# Reading an antibody interface on a STAS/SEC14 domain protein

The target is a STAS/SEC14 domain-containing protein from Planococcaceae: MLSIVPSKDVETIAIEFEGAVTHEDAMKVDKIIQDKYVDKGQFNIYAIISEEKGASFEGLEESMRMHTEAWDHFHKFAVISSNHGEEQLVEMKRLLPNIEVKYFTLDEMNDAWEWIQE

The starting binder is an antibody Fv: VH: EVQLVQSGAEVKKPGESLKISCKGSGYDFTSEVIGWVRQMPGKGLEWMGDILPSESKPTYSEKFKVQVTISADKSISTAYLQWSSLKASDTAMYYCARIYVVLDSPGYVLIQYWGQGTLVTVSS VL: DIVMTQTPLSLSVTPGQPASISCRSSQSLVNQNSAKNFHWYLQKPGQSPQLLIYKLSNRFSGVPDRFSGSGSGTDFTLKISRVEAEDVGVYYCSQISWSGTTFGQGTKVEIK

This is the structural model for those sequences.
Amino acid sequence: MLSIVPSKDVETIAIEFEGAVTHEDAMKVDKIIQDKYVDKGQFNIYAIISEEKGASFEGLEESMRMHTEAWDHFHKFAVISSNHGEEQLVEMKRLLPNIEVKYFTLDEMNDAWEWIQE
Amino acid sequence: EVQLVQSGAEVKKPGESLKISCKGSGYDFTSEVIGWVRQMPGKGLEWMGDILPSESKPTYSEKFKVQVTISADKSISTAYLQWSSLKASDTAMYYCARIYVVLDSPGYVLIQYWGQGTLVTVSS
Amino acid sequence: DIVMTQTPLSLSVTPGQPASISCRSSQSLVNQNSAKNFHWYLQKPGQSPQLLIYKLSNRFSGVPDRFSGSGSGTDFTLKISRVEAEDVGVYYCSQISWSGTTFGQGTKVEIK
């Protein structure tokens, strides 16, 4: 289950999700990218994992493989959760070697916004 | 200290199956990406694909996606490259390599450690 | 796919003379800032490839300061200020991106 949530930054898509990001979930993000960012500069993603059991970015990874040109503008990926899965960040960086990825705890949500806006 | 040790040279006939191995030591095998590189005789380096063993999900270059299978067995720190039906054009040197992923400031991806290579010869 | 094109493909150098190898990418390698996933490798005769220059211009540990890398956008250069006998081998540029890793064709450096 993935929800688009309020963002502090016009260049950043803010999402919250639990479990695996499905194909249907990823389509919500793809639509925003197509509508707002495909012909503009970079965009970022600020992702809050609300339930980490079974959490994965699989649907987003599929979208990245299928729509590589649009995702080339992806710059910073902030991941916020109570526990971190560094393997998930390694996988994301493997798919998009040029993005910057950083993990933050729930206590560091404002630090994550500061990092994204650097 | 980091070592990637590959299985020995293979001589095969067209149509035969083959599975070659790359054993990693001196680091946490499950958390580091392993890739495969082909070098045809007298030719350059070609990236084939890679795997993060903890995720057990390979990624392939488009050229090799249907030609080979990449896998890993975490329990013995070993990655594999496998053909179901070899062709003469598969004759090449095959290297495994550890891909170093730096996640944070500055993030980058680097092939740092290479295995010794496995020569595969496929001939009638 | 991003194509990496090296020139020359073969280079015969008198010991002590400079050498320069060009690598051109079919697409810009910068994701806004730098070619941080652009690297040079050396494959000495009978050996596996080894890292030479990483992140465009950084010499890997143990690489002599006669090696230098530079470039931007689509055009990259490896320079050897004074070629020595131990520098013989095939030099590869590389890029790592979302479409995968690609290498240049290689430049064979020989001593004449």

The site centers on a target helix bearing Glu87, Val90, Lys93 and Arg94, and on the following loop through Pro97 and Asn98. Helical residues Met64, Trp71 and Asp72 lie to one side, and strand residue Glu100 follows the loop.

Numbering is sequential along each chain. Binder residues are marked heavy or light, and all others belong to the target. Each design is compared with the parent sequence, the best one so far. Nothing here is measured in a lab: both structures and effects come from computer prediction.

## 1. Heavy p.Leu103Gln / light p.Lys36Ile

What happens when a CDR-H3 leucine turns polar and a CDR-L1 lysine turns hydrophobic?

Result: The pair is computed to be unfavorable, and the parent sequence stays. Heavy Leu103 rests against Leu89, Val90 and Lys93. Light Lys36, though close to the like-charged Lys93, forms a salt bridge with Glu100 and a hydrogen bond to the Asn98 backbone. The variant cannot be placed reliably, so its contacts are unknown. Losing either the nonpolar packing or the charge pair could be responsible.

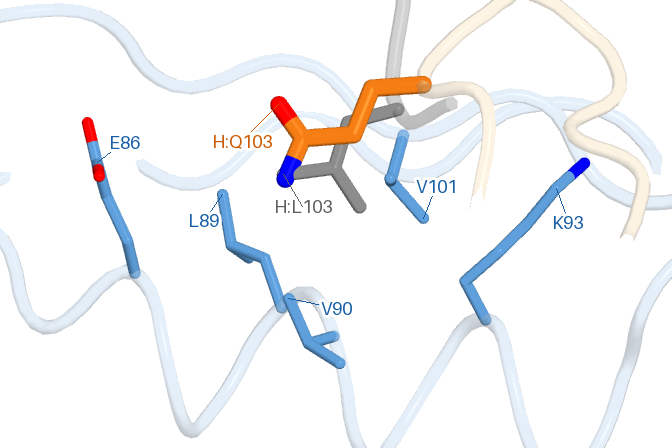
Heavy p.Leu103Gln is overlaid on the parent pose, old side chain gray and new orange, with target Glu86, Leu89, Val90, Lys93 and Val101 in blue. Here and below, any dashes link polar atoms that lie close in one sampled model; the discussion ignores those that don't recur across predictions.

## 2. Heavy p.Val102Ser

How does a small, polar serine fare in place of a CDR-H3 valine?

Result: It is predicted to stabilize the complex greatly, and this design becomes the parent sequence. Both residues only graze Lys93, so direct contact does not explain the gain. Elsewhere, heavy Leu52 shifts from Glu87 to Arg94 and heavy Glu55 meets Glu91, while heavy Leu103 leaves Lys93 and heavy Gly107 loses its backbone bond to Glu100. Serine may let the loop settle differently.

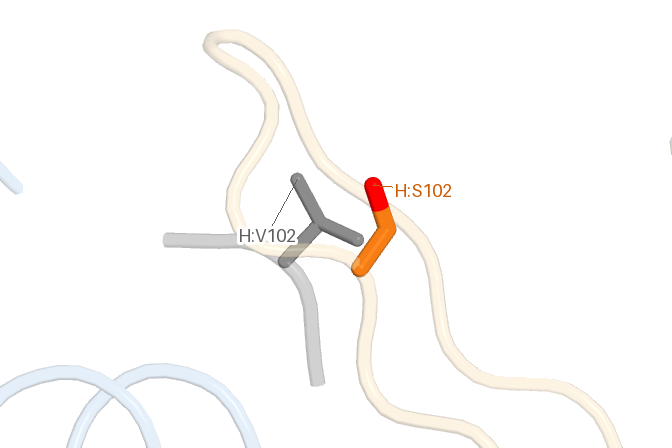
Heavy p.Val102Ser is shown with no target residue near enough to draw.

## 3. Light p.Ser97His

What does a histidine ring do at this CDR-L3 position?

Result: The replacement is computed to be favorable and is carried forward. Light His97 keeps serine's contact with Asn98 and adds a hydrogen bond to Asp72, plausibly because its longer side chain can reach the carboxylate. Light Trp98 gives up its own bond to Asp72 but now touches Asn98, and light Ile96 gains a backbone hydrogen bond to that asparagine.

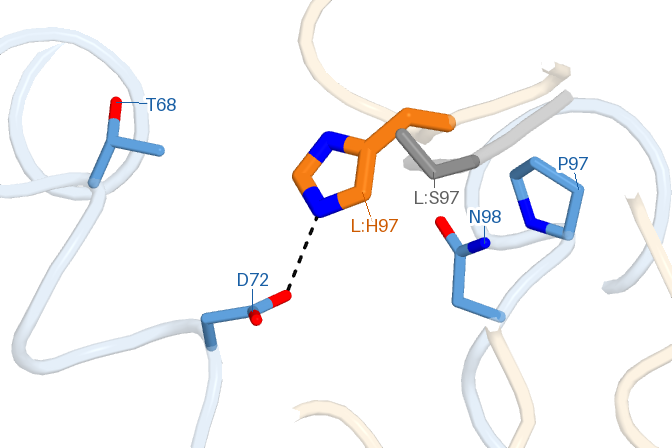
Light p.Ser97His appears with target Thr68, Asp72, Pro97 and Asn98.

## 4. Heavy p.Ser54Asn / p.Leu103His

What follows from asparagine in CDR-H2 together with histidine in CDR-H3?

Result: The pair is predicted to destabilize the complex greatly and is dropped. In the parent sequence, heavy Ser54 touches Glu87, and heavy Leu103 lies across Glu86, Leu89, Val90 and Lys93. No dependable arrangement emerges for the variant. A polar ring may suit that partly hydrophobic patch poorly, but the two replacements cannot be judged separately.

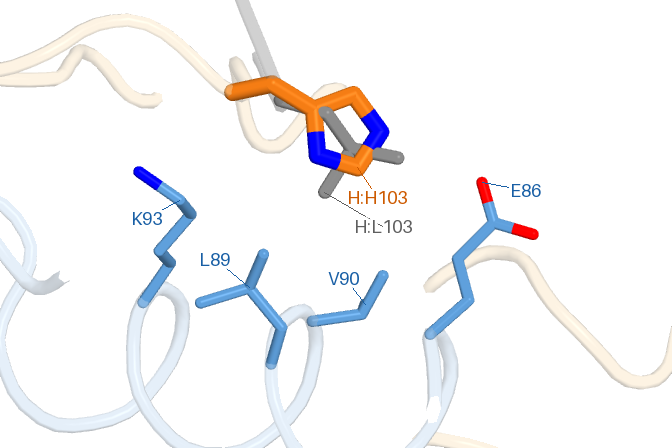
Heavy p.Leu103His is overlaid on the parent pose beside target Glu86, Leu89, Val90 and Lys93.

## 5. Light p.Gln32Lys

What if a CDR-L1 amide gives way to a positive charge?

Result: The computed effect is about neutral, so the parent sequence stands. Light Gln32 hydrogen-bonds to Gln42 and His75, whereas lysine only brushes Gln42. Light Ser34 gains a hydrogen bond to Asn98. Either that compensates, or the original bonds contribute little.

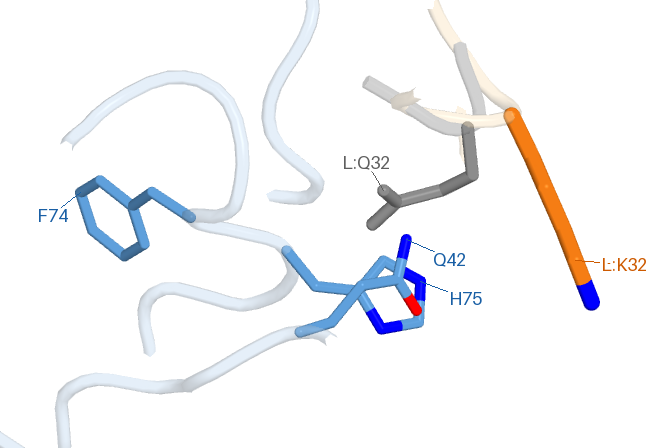
Light p.Gln32Lys appears with target Gln42, Phe74 and His75.

## 6. Light p.Trp98Asn

How does asparagine compare with the CDR-L3 tryptophan?

Result: It is computed to be strongly unfavorable, and tryptophan stays. Light Trp98 spans Met64, Thr68, Trp71, Leu96, Asn98 and Ile99, with a backbone hydrogen bond to Asn98. Asparagine merely skims Met64 and Leu95 through Pro97, and light His97 loses its hold on Asp72 and Asn98. The broad indole ring probably both covers nonpolar surface and positions its neighbor.

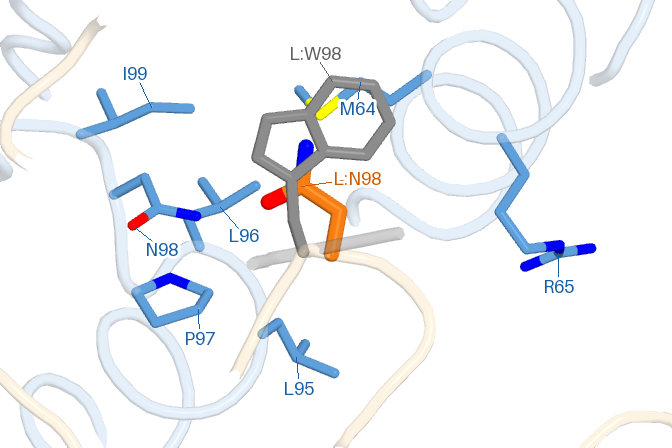
Light p.Trp98Asn is shown among target Met64, Arg65 and Leu95 through Ile99.

## 7. Heavy p.Gly107Val

What comes of giving a CDR-H3 glycine a branched side chain?

Result: Predicted stability is essentially unchanged, and glycine is kept. Where glycine makes only glancing contact, heavy Val107 sits against Lys93, Pro97, Ile99 and Glu100, with a backbone hydrogen bond to Glu100. Heavy Ser102 and heavy Leu103 gain backbone bonds to Lys93. However, heavy Leu103 leaves Glu86 and Leu89, and heavy Pro106 leaves Glu100, so gains and losses may cancel.

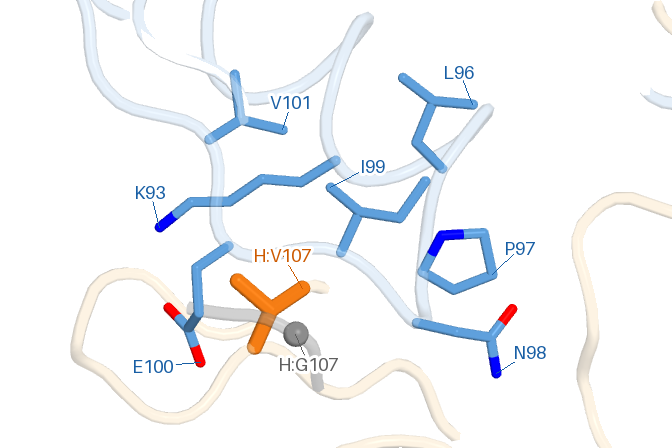
Heavy p.Gly107Val appears with target Lys93 and Leu96 through Val101.

## 8. Light p.Leu29Tyr

How does the complex respond to tyrosine in place of a CDR-L1 leucine?

Result: The replacement is computed to be roughly neutral and is not kept. Light Leu29 has no consistent target contact, while tyrosine reaches Asp72. Simply touching a charged side chain may offer little.

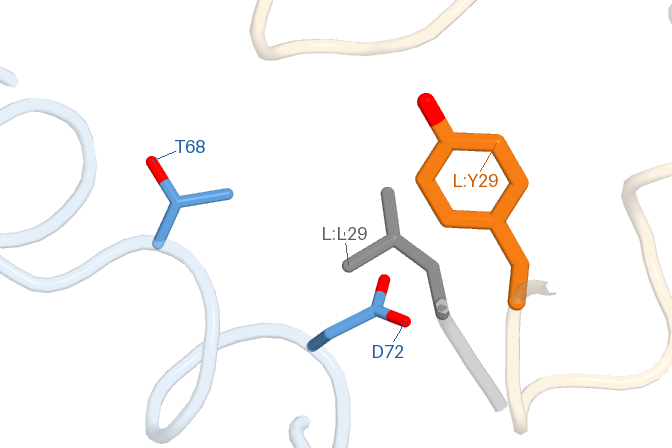
Light p.Leu29Tyr is shown near target Thr68 and Asp72.

## 9. Heavy p.Gly107Ser

What does serine do at the glycine where valine was tried?

Result: Again the prediction hardly moves, and the parent sequence remains. Heavy Ser107 leans on Lys93, which glycine only grazes. With all three residues faring alike, this position seems tolerant of modest side chains.

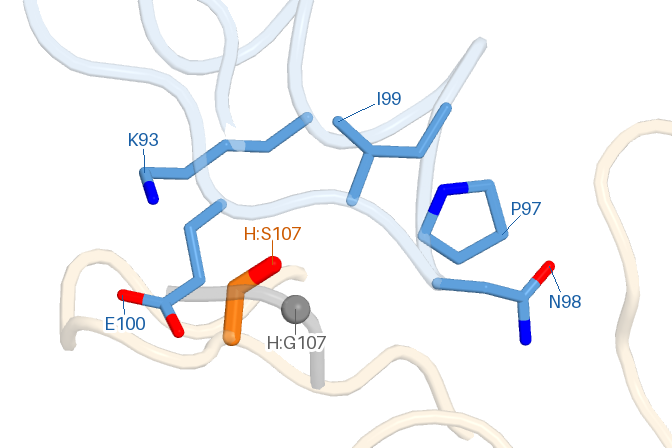
Heavy p.Gly107Ser appears with target Lys93 and Pro97 through Glu100.

## 10. Heavy p.Ile51Arg / light p.Ser34Gly

What is the effect of arginine in CDR-H2 combined with glycine in CDR-L1?

Result: Together they are predicted to stabilize the complex, and both enter the parent sequence. Heavy position 51 only skims Arg94 before and after, and light position 34 has no lasting target contact in either form. Light Gln32 gains contact with Asn98, light Asn33 loses a bond to the Asn98 backbone, and heavy Glu55 nears the like-charged Glu91. These contacts do not explain the gain, and neither replacement can be credited alone.

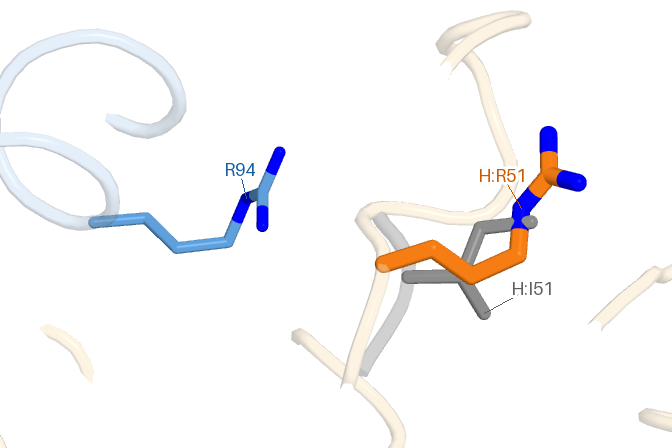
Heavy p.Ile51Arg is shown beside target Arg94.

## 11. Light p.Asn37Met

What if methionine replaces this CDR-L1 asparagine?

Result: The design is computed to be unfavorable and is set aside. Light Asn37 hydrogen-bonds to the Pro97 backbone. Methionine still touches Pro97, but its side chain cannot donate that bond, and heavy Val101 loses contact with Arg94. The proline's carbonyl probably prefers a polar partner.

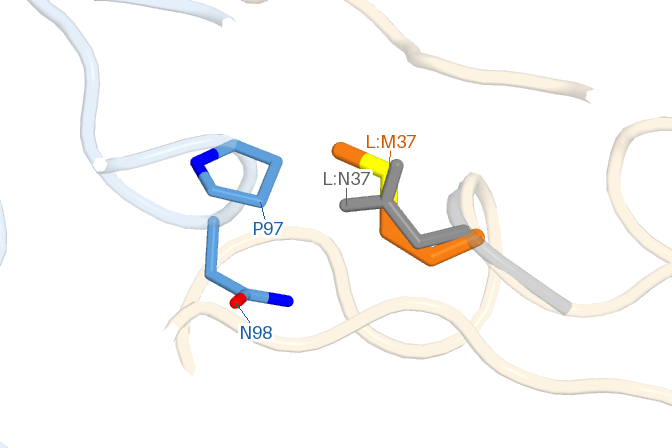
Light p.Asn37Met appears with target Pro97 and Asn98.

## 12. Heavy p.Ser54Arg / p.Leu103Tyr

How do arginine and tyrosine fare at the positions changed in design 4?

Result: They are predicted to destabilize the complex, so neither is kept. Heavy Arg54 forms a salt bridge with Glu87, which serine now scarcely reaches. Heavy Tyr103 meets Glu86, Leu89 and Val90, just as leucine does. The contacts leave the loss unexplained, though a poorer fit of polar groups at heavy position 103 would agree with designs 1 and 4.

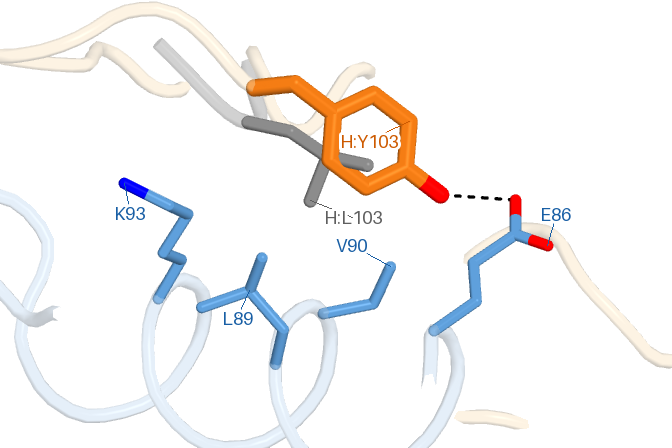
Heavy p.Leu103Tyr is shown with target Glu86, Leu89, Val90 and Lys93.

## 13. Heavy p.Val33Trp

What happens when a CDR-H1 valine becomes tryptophan?

Result: The replacement is computed to be highly unfavorable, and valine stays. Heavy Val33 lies against Arg94, which heavy Asp50 and heavy Thr59 also engage. The variant has no trustworthy placement, but a likely inference is that the large ring crowds this arrangement.

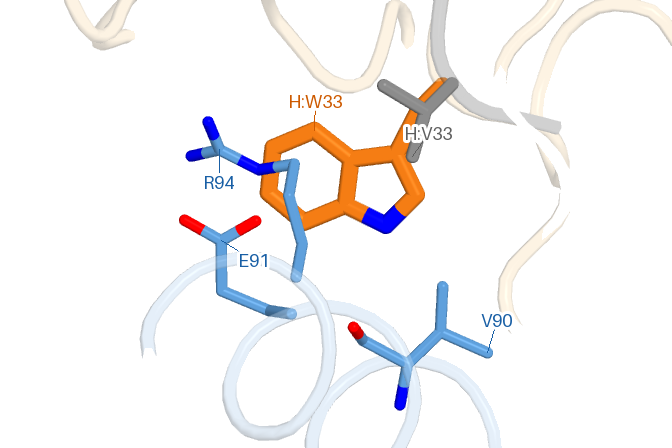
Heavy p.Val33Trp is overlaid on the parent pose near target Val90, Glu91 and Arg94.

## 14. Light p.Trp98Gly

What does glycine do in place of the CDR-L3 tryptophan?

Result: It is predicted to destabilize the complex severely, and the parent sequence holds. Tryptophan's packing with Met64, Trp71, Asp72, Asn98 and Ile99 and its backbone bond to Asn98 give way to faint contact with Pro97 and Asn98. Light Asn37 gains a bond to Asn98, but light His97 leaves that residue and heavy Ser105 loses its bond to Glu100. Like asparagine, glycine seems too small to cover this surface.

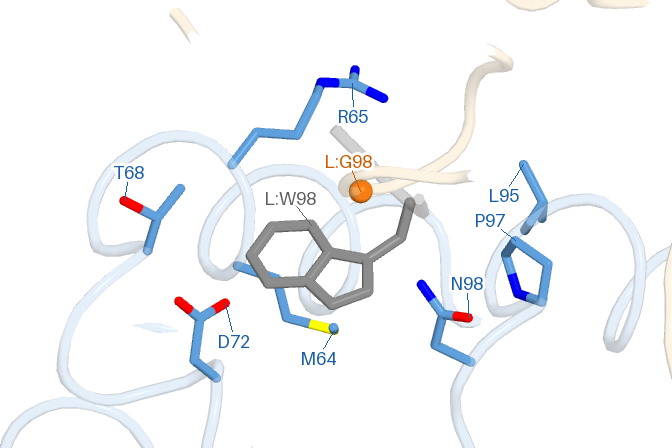
Light p.Trp98Gly appears with target Met64, Arg65, Thr68, Asp72, Leu95, Pro97 and Asn98.

## What the predictions favor

The best of the series is design 10: VH: EVQLVQSGAEVKKPGESLKISCKGSGYDFTSEVIGWVRQMPGKGLEWMGDRLPSESKPTYSEKFKVQVTISADKSISTAYLQWSSLKASDTAMYYCARIYVSLDSPGYVLIQYWGQGTLVTVSS VL: DIVMTQTPLSLSVTPGQPASISCRSSQSLVNQNGAKNFHWYLQKPGQSPQLLIYKLSNRFSGVPDRFSGSGSGTDFTLKISRVEAEDVGVYYCSQIHWSGTTFGQGTKVEIK

It carries heavy p.Ile51Arg / p.Val102Ser and light p.Ser34Gly / p.Ser97His. It is computed to be far more favorable than the start, with a confidently predicted interface.

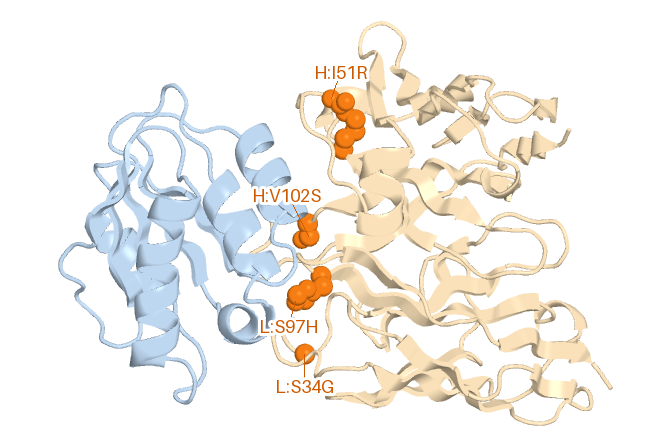
The final complex shows the target in pale blue and the binder in pale orange, with side chains that differ from the start as orange spheres.

On the light chain, the predictions favor a broad aromatic at light Trp98, covering Met64, Trp71 and Ile99. They also favor hydrogen-bonding side chains at light His97, facing Asp72, and light Asn37, facing the Pro97 backbone.

On the heavy chain, they favor compact heavy Val33 beside Arg94, which also makes a salt bridge with heavy Asp50 and a hydrogen bond with heavy Thr59, neither varied here. Serine is strongly preferred to valine at heavy position 102, despite little direct contact. Aliphatic heavy Leu103 appears to suit Leu89 and Val90, though it is never replaced alone.

The predictions argue against shrinking light Trp98, putting a bulky ring at heavy position 33, or removing the donor at light position 37. Extra contact at heavy position 107 or light position 29 brings no computed benefit.